# Side-chain changes in a minibinder against an FdhE homolog

The target is the protein FdhE homolog from Neisseriales. Its binding site is a largely nonpolar surface built mainly from helices and loops, with a few acidic side chains. The binder is a helical miniprotein of 71 residues.

Target sequence: MNIRIVPIDRLEAGVEPSPAPSWLQPHPATLYAARAARLRALSANHPMADYLGFAADLVAAQARRLAERPLTPPEELAGLVQRCAEHGMPPLAPAGWRGRLPWQDDLDALLATIASRPLAEALQAAVNRLAQASRSEREAWASALLSGDSAAGGVAVAPFLWAALSLNWSQLAAAIDGRLQADPGADRSVCPVCAAPPVASVVRLGAEPGHRYLHCSLCESEWHVVRAQCSCCSSSRDLGYWSLDSVEAAVKAESCGDCHSYLKVLYQDKDVAVEPVADDLASLALDWHVEEQGFACSGQNPFLFVQ

Starting binder sequence: SLKKLWERSGPVVKQLILIIQYFMVDEIKKLRRKFGLPEDYDFDDDDDEDDDAIDEVFKELLKKYFGIDLD

The two are predicted to dock like this:
Amino acid sequence: MNIRIVPIDRLEAGVEPSPAPSWLQPHPATLYAARAARLRALSANHPMADYLGFAADLVAAQARRLAERPLTPPEELAGLVQRCAEHGMPPLAPAGWRGRLPWQDDLDALLATIASRPLAEALQAAVNRLAQASRSEREAWASALLSGDSAAGGVAVAPFLWAALSLNWSQLAAAIDGRLQADPGADRSVCPVCAAPPVASVVRLGAEPGHRYLHCSLCESEWHVVRAQCSCCSSSRDLGYWSLDSVEAAVKAESCGDCHSYLKVLYQDKDVAVEPVADDLASLALDWHVEEQGFACSGQNPFLFVQ
Amino acid sequence: SLKKLWERSGPVVKQLILIIQYFMVDEIKKLRRKFGLPEDYDFDDDDDEDDDAIDEVFKELLKKYFGIDLD
């Protein structure tokens, strides 16, 4: 593996594209199908093939559960979204929805689907631990996870909890009236819909140059951010770009010398099939090289449980 | 146990240690013979026996598969 620094002059600086939609609403069925397929494709000849295969199986279980038992949006959703829009607040912030969604029934279904196939020993232990836990224990672990404590519940428990939670939040986001514009406000570092951190950013096709979006780790919404600005602190003074193999790589990392964060950036014009969760998970060697330069990741991947 | 390697490592290396431990078992078994470890070593065991040899197995896998050189 070769590490290369991509000079900033390879960015299309100084030109703002035609106005971008500020919010891209998730389409969970399409998203889960594409994510599972991408994880499976990336697992070929990958050192993490078995873990990427597990991730693909869990995402396929999300797709199956969505098809079998879609969430009925609560009646108060539209009113809450309107009030939150009037005050610039995220309508799906976890504190307002804790204990109000049938995510534990979804978890049971995901566990049953995953357990129908052989699992690595640690994953089987995590499945057993979740199956034996009380609903109160699961709620406490989920609350801790949504607050940023990925260690709650023990090793390898977090991906299962997050998958069930995200299955609920993505459907809530999909049920919001599509005419809602997310407030672009000052704090674009977190999801304007649910306040969760992003997984990664994606430069999408459709404009010349393409628009950049951050992808939400929880509700799967995307929101527009200006290219060539740090997604965490908005500085443009000292940005670095990193890739493993070449300057033409579809997966890069953007580092900020002002706040010392980094986030993966995926380029659809280099590979139309890039997927924020899958390609971030499959490229951890890049993370290590950027962290060795003194940067810390500002994003959160659903399949990483040490942050 | 991998306590020494773990405590010196940043978040990405810690995450990779867990992925190697739980998902690359056959590669660990191949290298354990090279470093004199039993093939059925329990990584969840907190016994510190052979910690240096286990650390070397994980460093070798990190280098071979991820290009991560911790030396």

In the starting design, the binder's second helix supplies most of the interface, running from Val12, beside target Trp288, to Phe23, beside target Tyr51. The fourth helix meets target Pro47 and Met48, and the C-terminal loop lies against target Trp288.

Every structure here is a prediction, and every statement about binding is drawn from those models without any measurement. Each variant is made from, and compared with, the best design so far, called the reference. All changes are in the binder.

1. The first variant carries p.Val12Asp in the second helix, where valine nestles among target Leu284, Asp287, Trp288 and Glu291. The change is expected to reduce affinity greatly, and the starting design remains the reference. The variant cannot be placed reliably on the target. A likely reason is that aspartate gives up nonpolar packing while bringing a negative charge close to two target carboxylates.

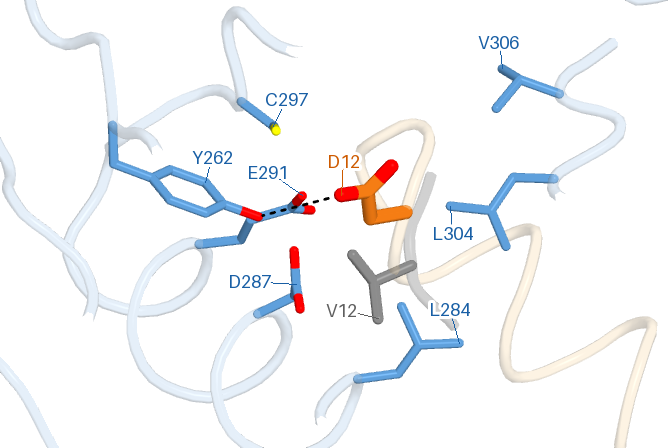
The site of p.Val12Asp, with the old side chain in gray, the new one in orange, and target residues including Leu284, Asp287 and Glu291 in blue. Here and below, any dashes link polar atoms that lie close in one sampled model; the text counts only contacts that most of the models share.

2. In p.Lys14Ile/p.Tyr22Asp/p.Asp69Val, two changes fall in the second helix, where Lys14 contacts target Val306 and Tyr22 contacts target Ala122. Asp69, in the terminal loop, only grazes target Trp288. The predicted effect is strongly negative, and the changes are discarded. No dependable model of the complex emerges, so contacts cannot identify the cause. A charge beside a nonpolar patch, or aspartate's low helix propensity, could contribute.

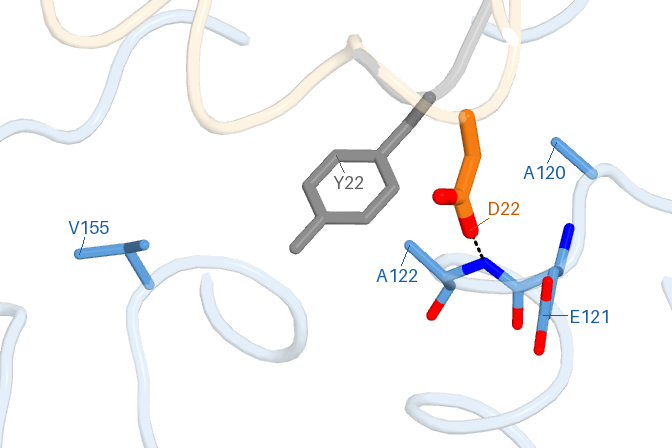
The p.Tyr22Asp change with target Ala120, Glu121, Ala122 and Val155.

3. The variant p.Pro11Thr/p.Val13Tyr/p.Met24Trp alters Pro11, which rests against target Gln307 at the start of the second helix. It also alters two marginal contacts, helical Val13 near target Trp288 and loop residue Met24 near target Pro47. A large reduction in affinity is expected, so the reference stands. The binding geometry is left uncertain. Two bulky aromatic rings may be hard to accommodate at the rim, although their effects cannot be separated from the loss of proline.

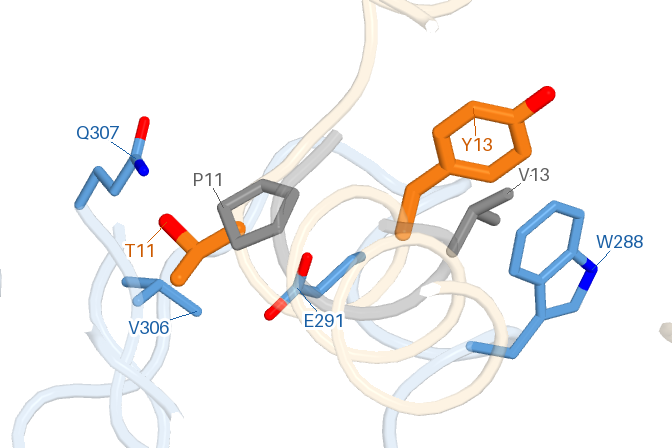
The p.Pro11Thr and p.Val13Tyr changes with target Trp288, Glu291, Val306 and Gln307.

4. The change p.Gly67Pro replaces a loop glycine that follows the fourth helix and makes only faint contact with target Trp288. Its predicted effect is negative, and glycine is retained. Proline does pack against Trp288, and binder Pro11, Leu16 and Leu18 gain contacts with target Glu291, Met48 and Val155, respectively. However, binder Leu16 leaves target Leu284, and binder Phe23 loses target Asp50 and Ala120. Proline restricts the backbone far more than glycine does, so a local gain may come at the expense of the fit elsewhere.

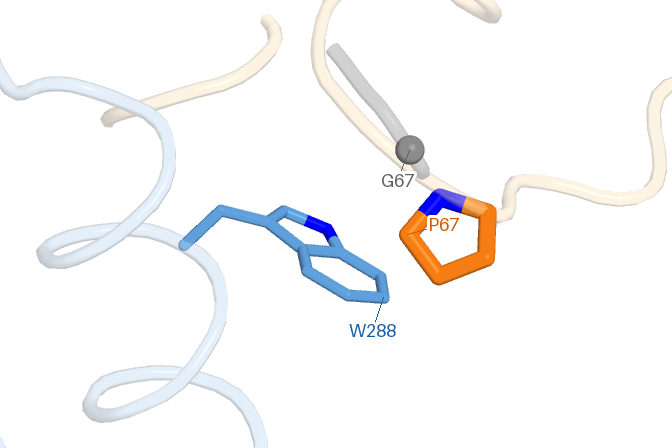
The p.Gly67Pro change beside target Trp288.

5. Near the end of the second helix, p.Tyr22Asn replaces the tyrosine that lies against target Ala122. This change is expected to enhance affinity, and the variant becomes the reference. Asparagine touches the same alanine, so the contacts do not explain the gain. One possibility is that a compact, neutral, polar side chain suits this edge of the site better than a large ring.

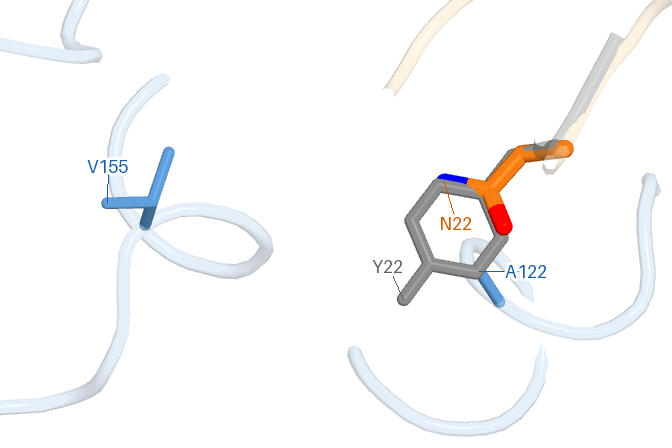
The p.Tyr22Asn change with target Ala122 and Val155.

6. With Asn22 in place, p.Gln15Lys alters a second-helix glutamine that contacts target Leu304 and Val306 and hydrogen-bonds to the Val306 backbone. Reduced affinity is predicted, and the variant is set aside. Lysine still touches Val306 but loses Leu304 and the hydrogen bond, and the binder shifts. Binder Val12 and Val13 gain contacts along the target helix bearing Trp288, while binder Trp6, Pro11 and Lys14 lose theirs with the target's C-terminal residues. In this background, the missing hydrogen bond may loosen the hold on that segment.

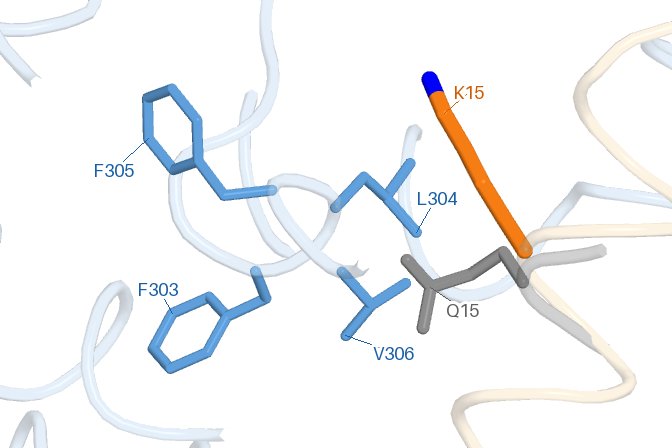
The p.Gln15Lys change with target Phe303, Leu304, Phe305 and Val306.

7. The change p.Asp69Asn removes a charge from the terminal loop, at a residue that just brushes target Trp288. The predicted effect is essentially neutral, and the reference keeps aspartate. Asparagine makes the same glancing contact, which suggests that this charge matters little to the interface.

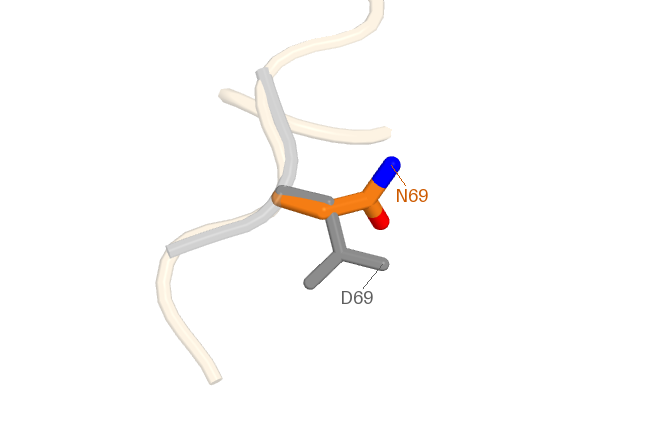
The p.Asp69Asn change, with no target residue near enough to be drawn.

8. The variant p.Phe23Met/p.Met24Ala/p.Phe66Tyr alters three nonpolar residues. Phe23 ends the second helix among target Asp50, Tyr51, Ala120 and Leu123; Met24 lightly touches target Pro47; and Phe66, in the fourth helix, covers target Pro47 and Met48. Together the changes are expected to reduce affinity sharply, and none is kept. The modelling yields no trustworthy bound arrangement. Exchanging a rigid ring for a flexible chain, trimming its neighbor and adding a hydroxyl at a nonpolar contact could each disturb packing.

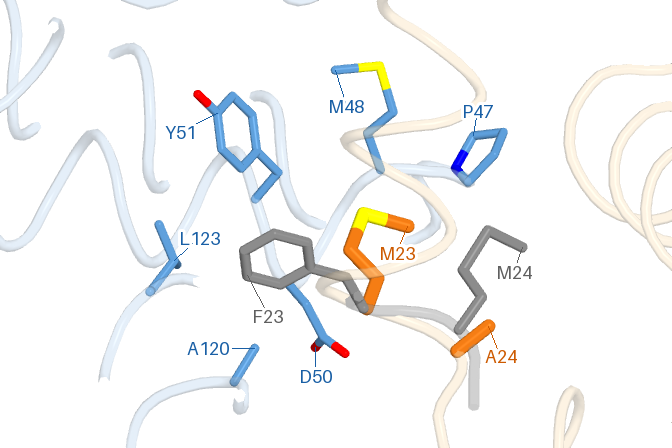
The p.Phe23Met and p.Met24Ala changes with target Pro47, Met48, Asp50, Tyr51, Ala120 and Leu123.

9. In p.Gln15Pro/p.Phe23Tyr/p.Phe66Trp, the phenylalanines beside target Tyr51 and Pro47 become other aromatic residues, and proline replaces the glutamine bonded to the backbone of target Val306. The predicted effect is severely negative, leaving the reference unchanged. The binder's position is too uncertain to assign contacts. Proline within a helix is a plausible cause because it lacks the amide hydrogen needed for helical bonding, but the larger aromatic side chains may also fit poorly.

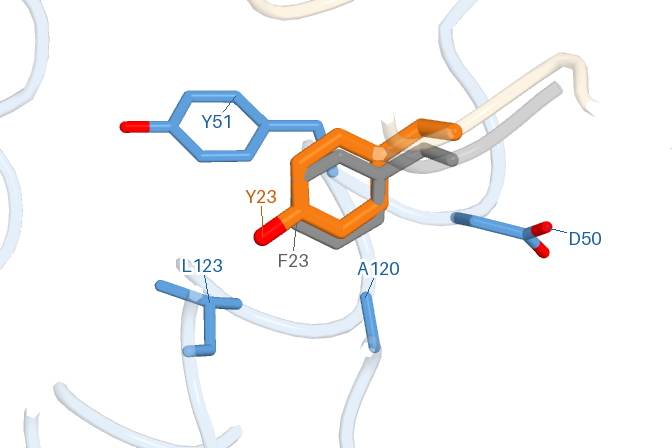
The p.Phe23Tyr change with target Asp50, Tyr51, Ala120 and Leu123.

10. The single change p.Lys14Val shortens a second-helix side chain that leans on target Val306. It is expected to reduce affinity, so lysine stays. Valine preserves the local contact, but Trp6 in the binder's first helix loses its own contact with Val306. A β-branched residue is less favorable in a helix and may subtly alter how the two helices meet the target.

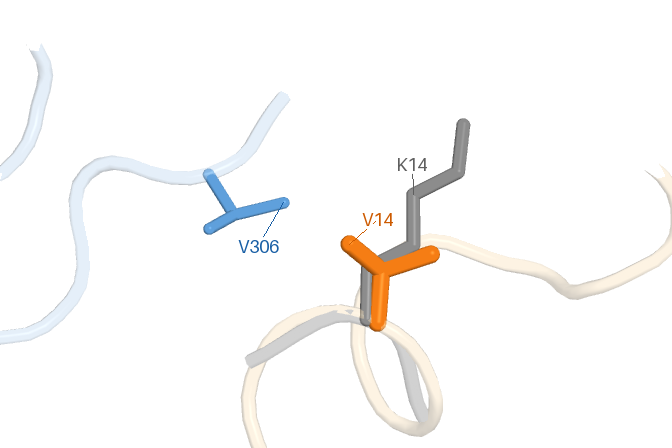
The p.Lys14Val change beside target Val306.

11. In the terminal loop, p.Leu70Phe enlarges a leucine that sits against target Trp288. Here the predicted effect is negative, and the change is dropped. Phenylalanine finds no consistent contact with the target, and the hydrogen bond from binder Gln15 to target Val306 also disappears. The flat ring apparently cannot occupy the space that leucine uses, so shape seems to matter as well as hydrophobicity.

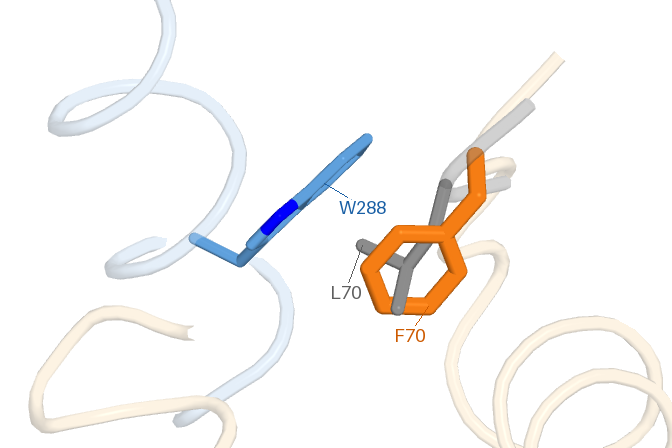
The p.Leu70Phe change with target Trp288.

12. The variant p.Asn22Gly/p.Ile68Leu/p.Asp69Met removes the helical side chain touching target Ala122 and alters two loop residues, of which Ile68 packs against target Trp288 and Asp69 scarcely reaches it. Affinity is expected to fall steeply, and the reference is retained. No convincing docked structure is obtained. Glycine may destabilize the end of the second helix, and the loop changes may disturb packing around Trp288, but their shares are unknown.

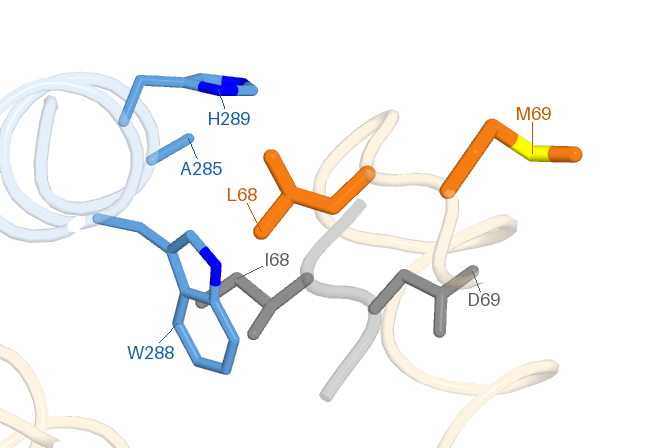
The p.Ile68Leu and p.Asp69Met changes with target Ala285, Trp288 and His289.

13. The combination p.Gln15Lys/p.Leu18Trp/p.Tyr65Asn spans two helices. In the second, Gln15 contacts target Leu304 and Val306 and bonds to the latter's backbone, while Leu18 only skims Val306. In the fourth, Tyr65 rests on target Pro47. The predicted effect is positive, and all three changes join Asn22 in the new reference. Trp18 reaches target Tyr51, Val155, Ala156 and Val306. Lys15 now preserves the glutamine's contacts, including the hydrogen bond, and Asn65 still meets Pro47. Binder Met24 also settles against Pro47, while binder Pro11 and Lys14 lose contact with target Gln307 and Val306, respectively. The broad indole ring plausibly fills nonpolar space that leucine leaves open, and may steady a geometry that accommodates lysine, whose predicted effect alone is negative. No variant isolates Trp18 or Asn65, however, so the gain belongs to the combination.

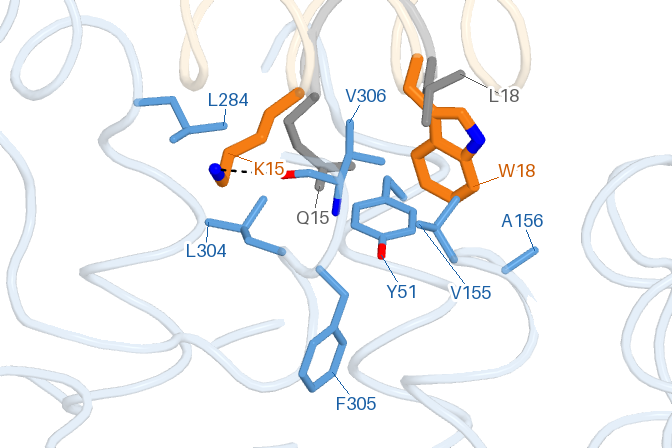
The p.Gln15Lys and p.Leu18Trp changes with target residues including Tyr51, Val155, Ala156, Leu304 and Val306.

14. Just before the second helix, p.Gly10Thr adds a side chain at a loop position with no persistent target contact. Predicted affinity is about the same, and the change is not adopted. Threonine touches and hydrogen-bonds to target Glu291, while binder Leu70 loses contact with target Trp288. The gain and loss may offset each other, and a surface hydrogen bond often adds little because it replaces bonds to water.

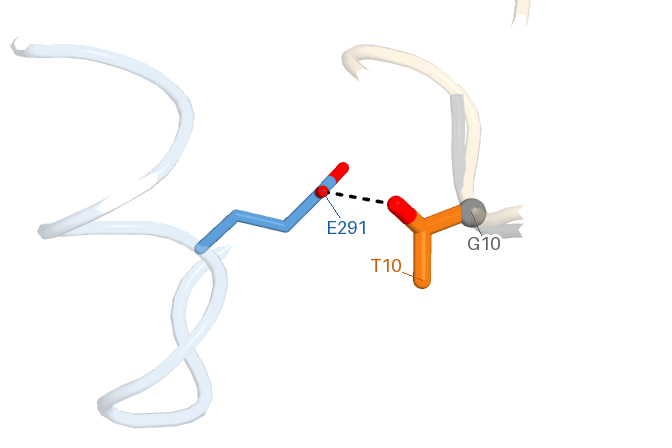
The p.Gly10Thr change beside target Glu291.

15. The variant p.Pro11Arg/p.Phe23Asp/p.Ile68Met alters both ends of the second helix and the terminal loop. Pro11 is at the margin of contact with target Glu291, Phe23 lies among target Tyr51, Ala120 and Leu123, and Ile68 meets target Trp288. These changes are expected to reduce affinity greatly and are not carried forward. Arg11 forms a salt bridge with Glu291, and Met68 stays against Trp288. Asp23 contacts Tyr51 and hydrogen-bonds to its backbone, but loses Ala120 and Leu123 and presses against the like charge of target Asp50. Binder Asn22 moves from target Ala122 to Ala120. Repulsion and lost nonpolar packing probably outweigh the new polar bonds, although the changes are not tested separately.

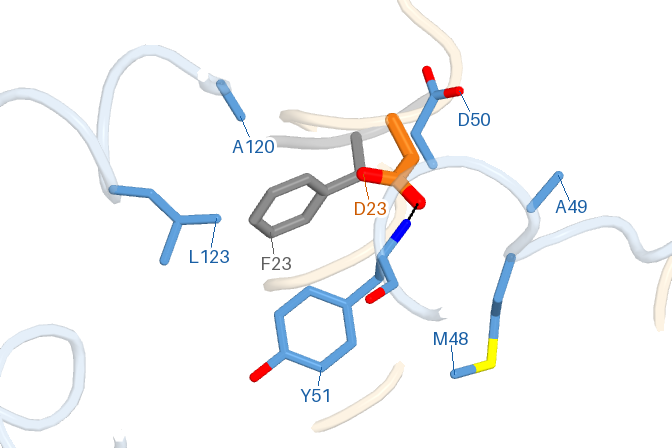
The p.Phe23Asp change with target residues including Asp50, Tyr51, Ala120 and Leu123.

The best design overall is variant 13, which differs from the start by p.Gln15Lys/p.Leu18Trp/p.Tyr22Asn/p.Tyr65Asn. Together these changes are expected to enhance affinity greatly, and the interface is modelled with confidence.

Final binder sequence: SLKKLWERSGPVVKKLIWIIQNFMVDEIKKLRRKFGLPEDYDFDDDDDEDDDAIDEVFKELLKKNFGIDLD

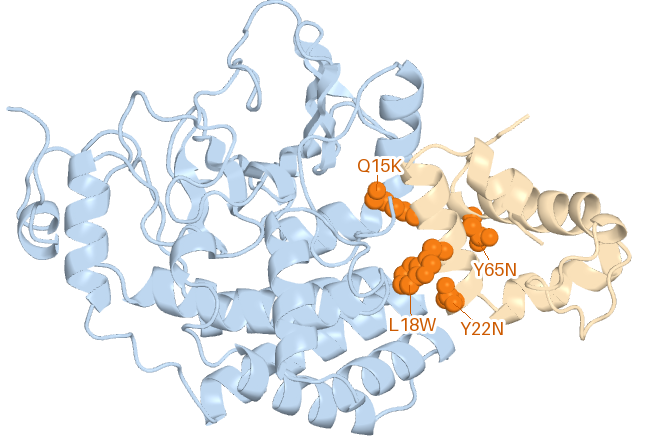
The whole final complex, with the target in pale blue, the binder in pale orange and the side chains that differ from the start as orange spheres.

For this target, the predictions favor a binder whose second helix presents a mostly nonpolar face. Binder Val12 provides a small, uncharged side chain beside target Asp287, Trp288 and Glu291. Binder Leu16 meets target Leu284, and binder Ile19 meets target Met48 and Tyr51. Aromatic rings at binder positions 18 and 23 share target Tyr51, with tryptophan extending to Val155 and Ala156 and phenylalanine to Ala120 and Leu123, although the evidence for both comes from combined changes.

The favored polar residues are asparagine at binder position 22 and a side chain at 15 that hydrogen-bonds to the backbone of target Val306. Glutamine can make that bond, whereas lysine does so here only alongside Trp18 and Asn65. Beyond this helix, the preferred models keep binder Phe66 against target Pro47 and Met48, glycine at 67, and aliphatic Ile68 and Leu70 against target Trp288.

The predictions argue against aspartate near the target's carboxylates, clearly at binder position 12 and probably at 23. They also disfavor valine at 14, proline at 67, phenylalanine at 70 and, less certainly, proline or glycine within the body of the second helix. A new contact appears most useful when the existing nonpolar packing is preserved.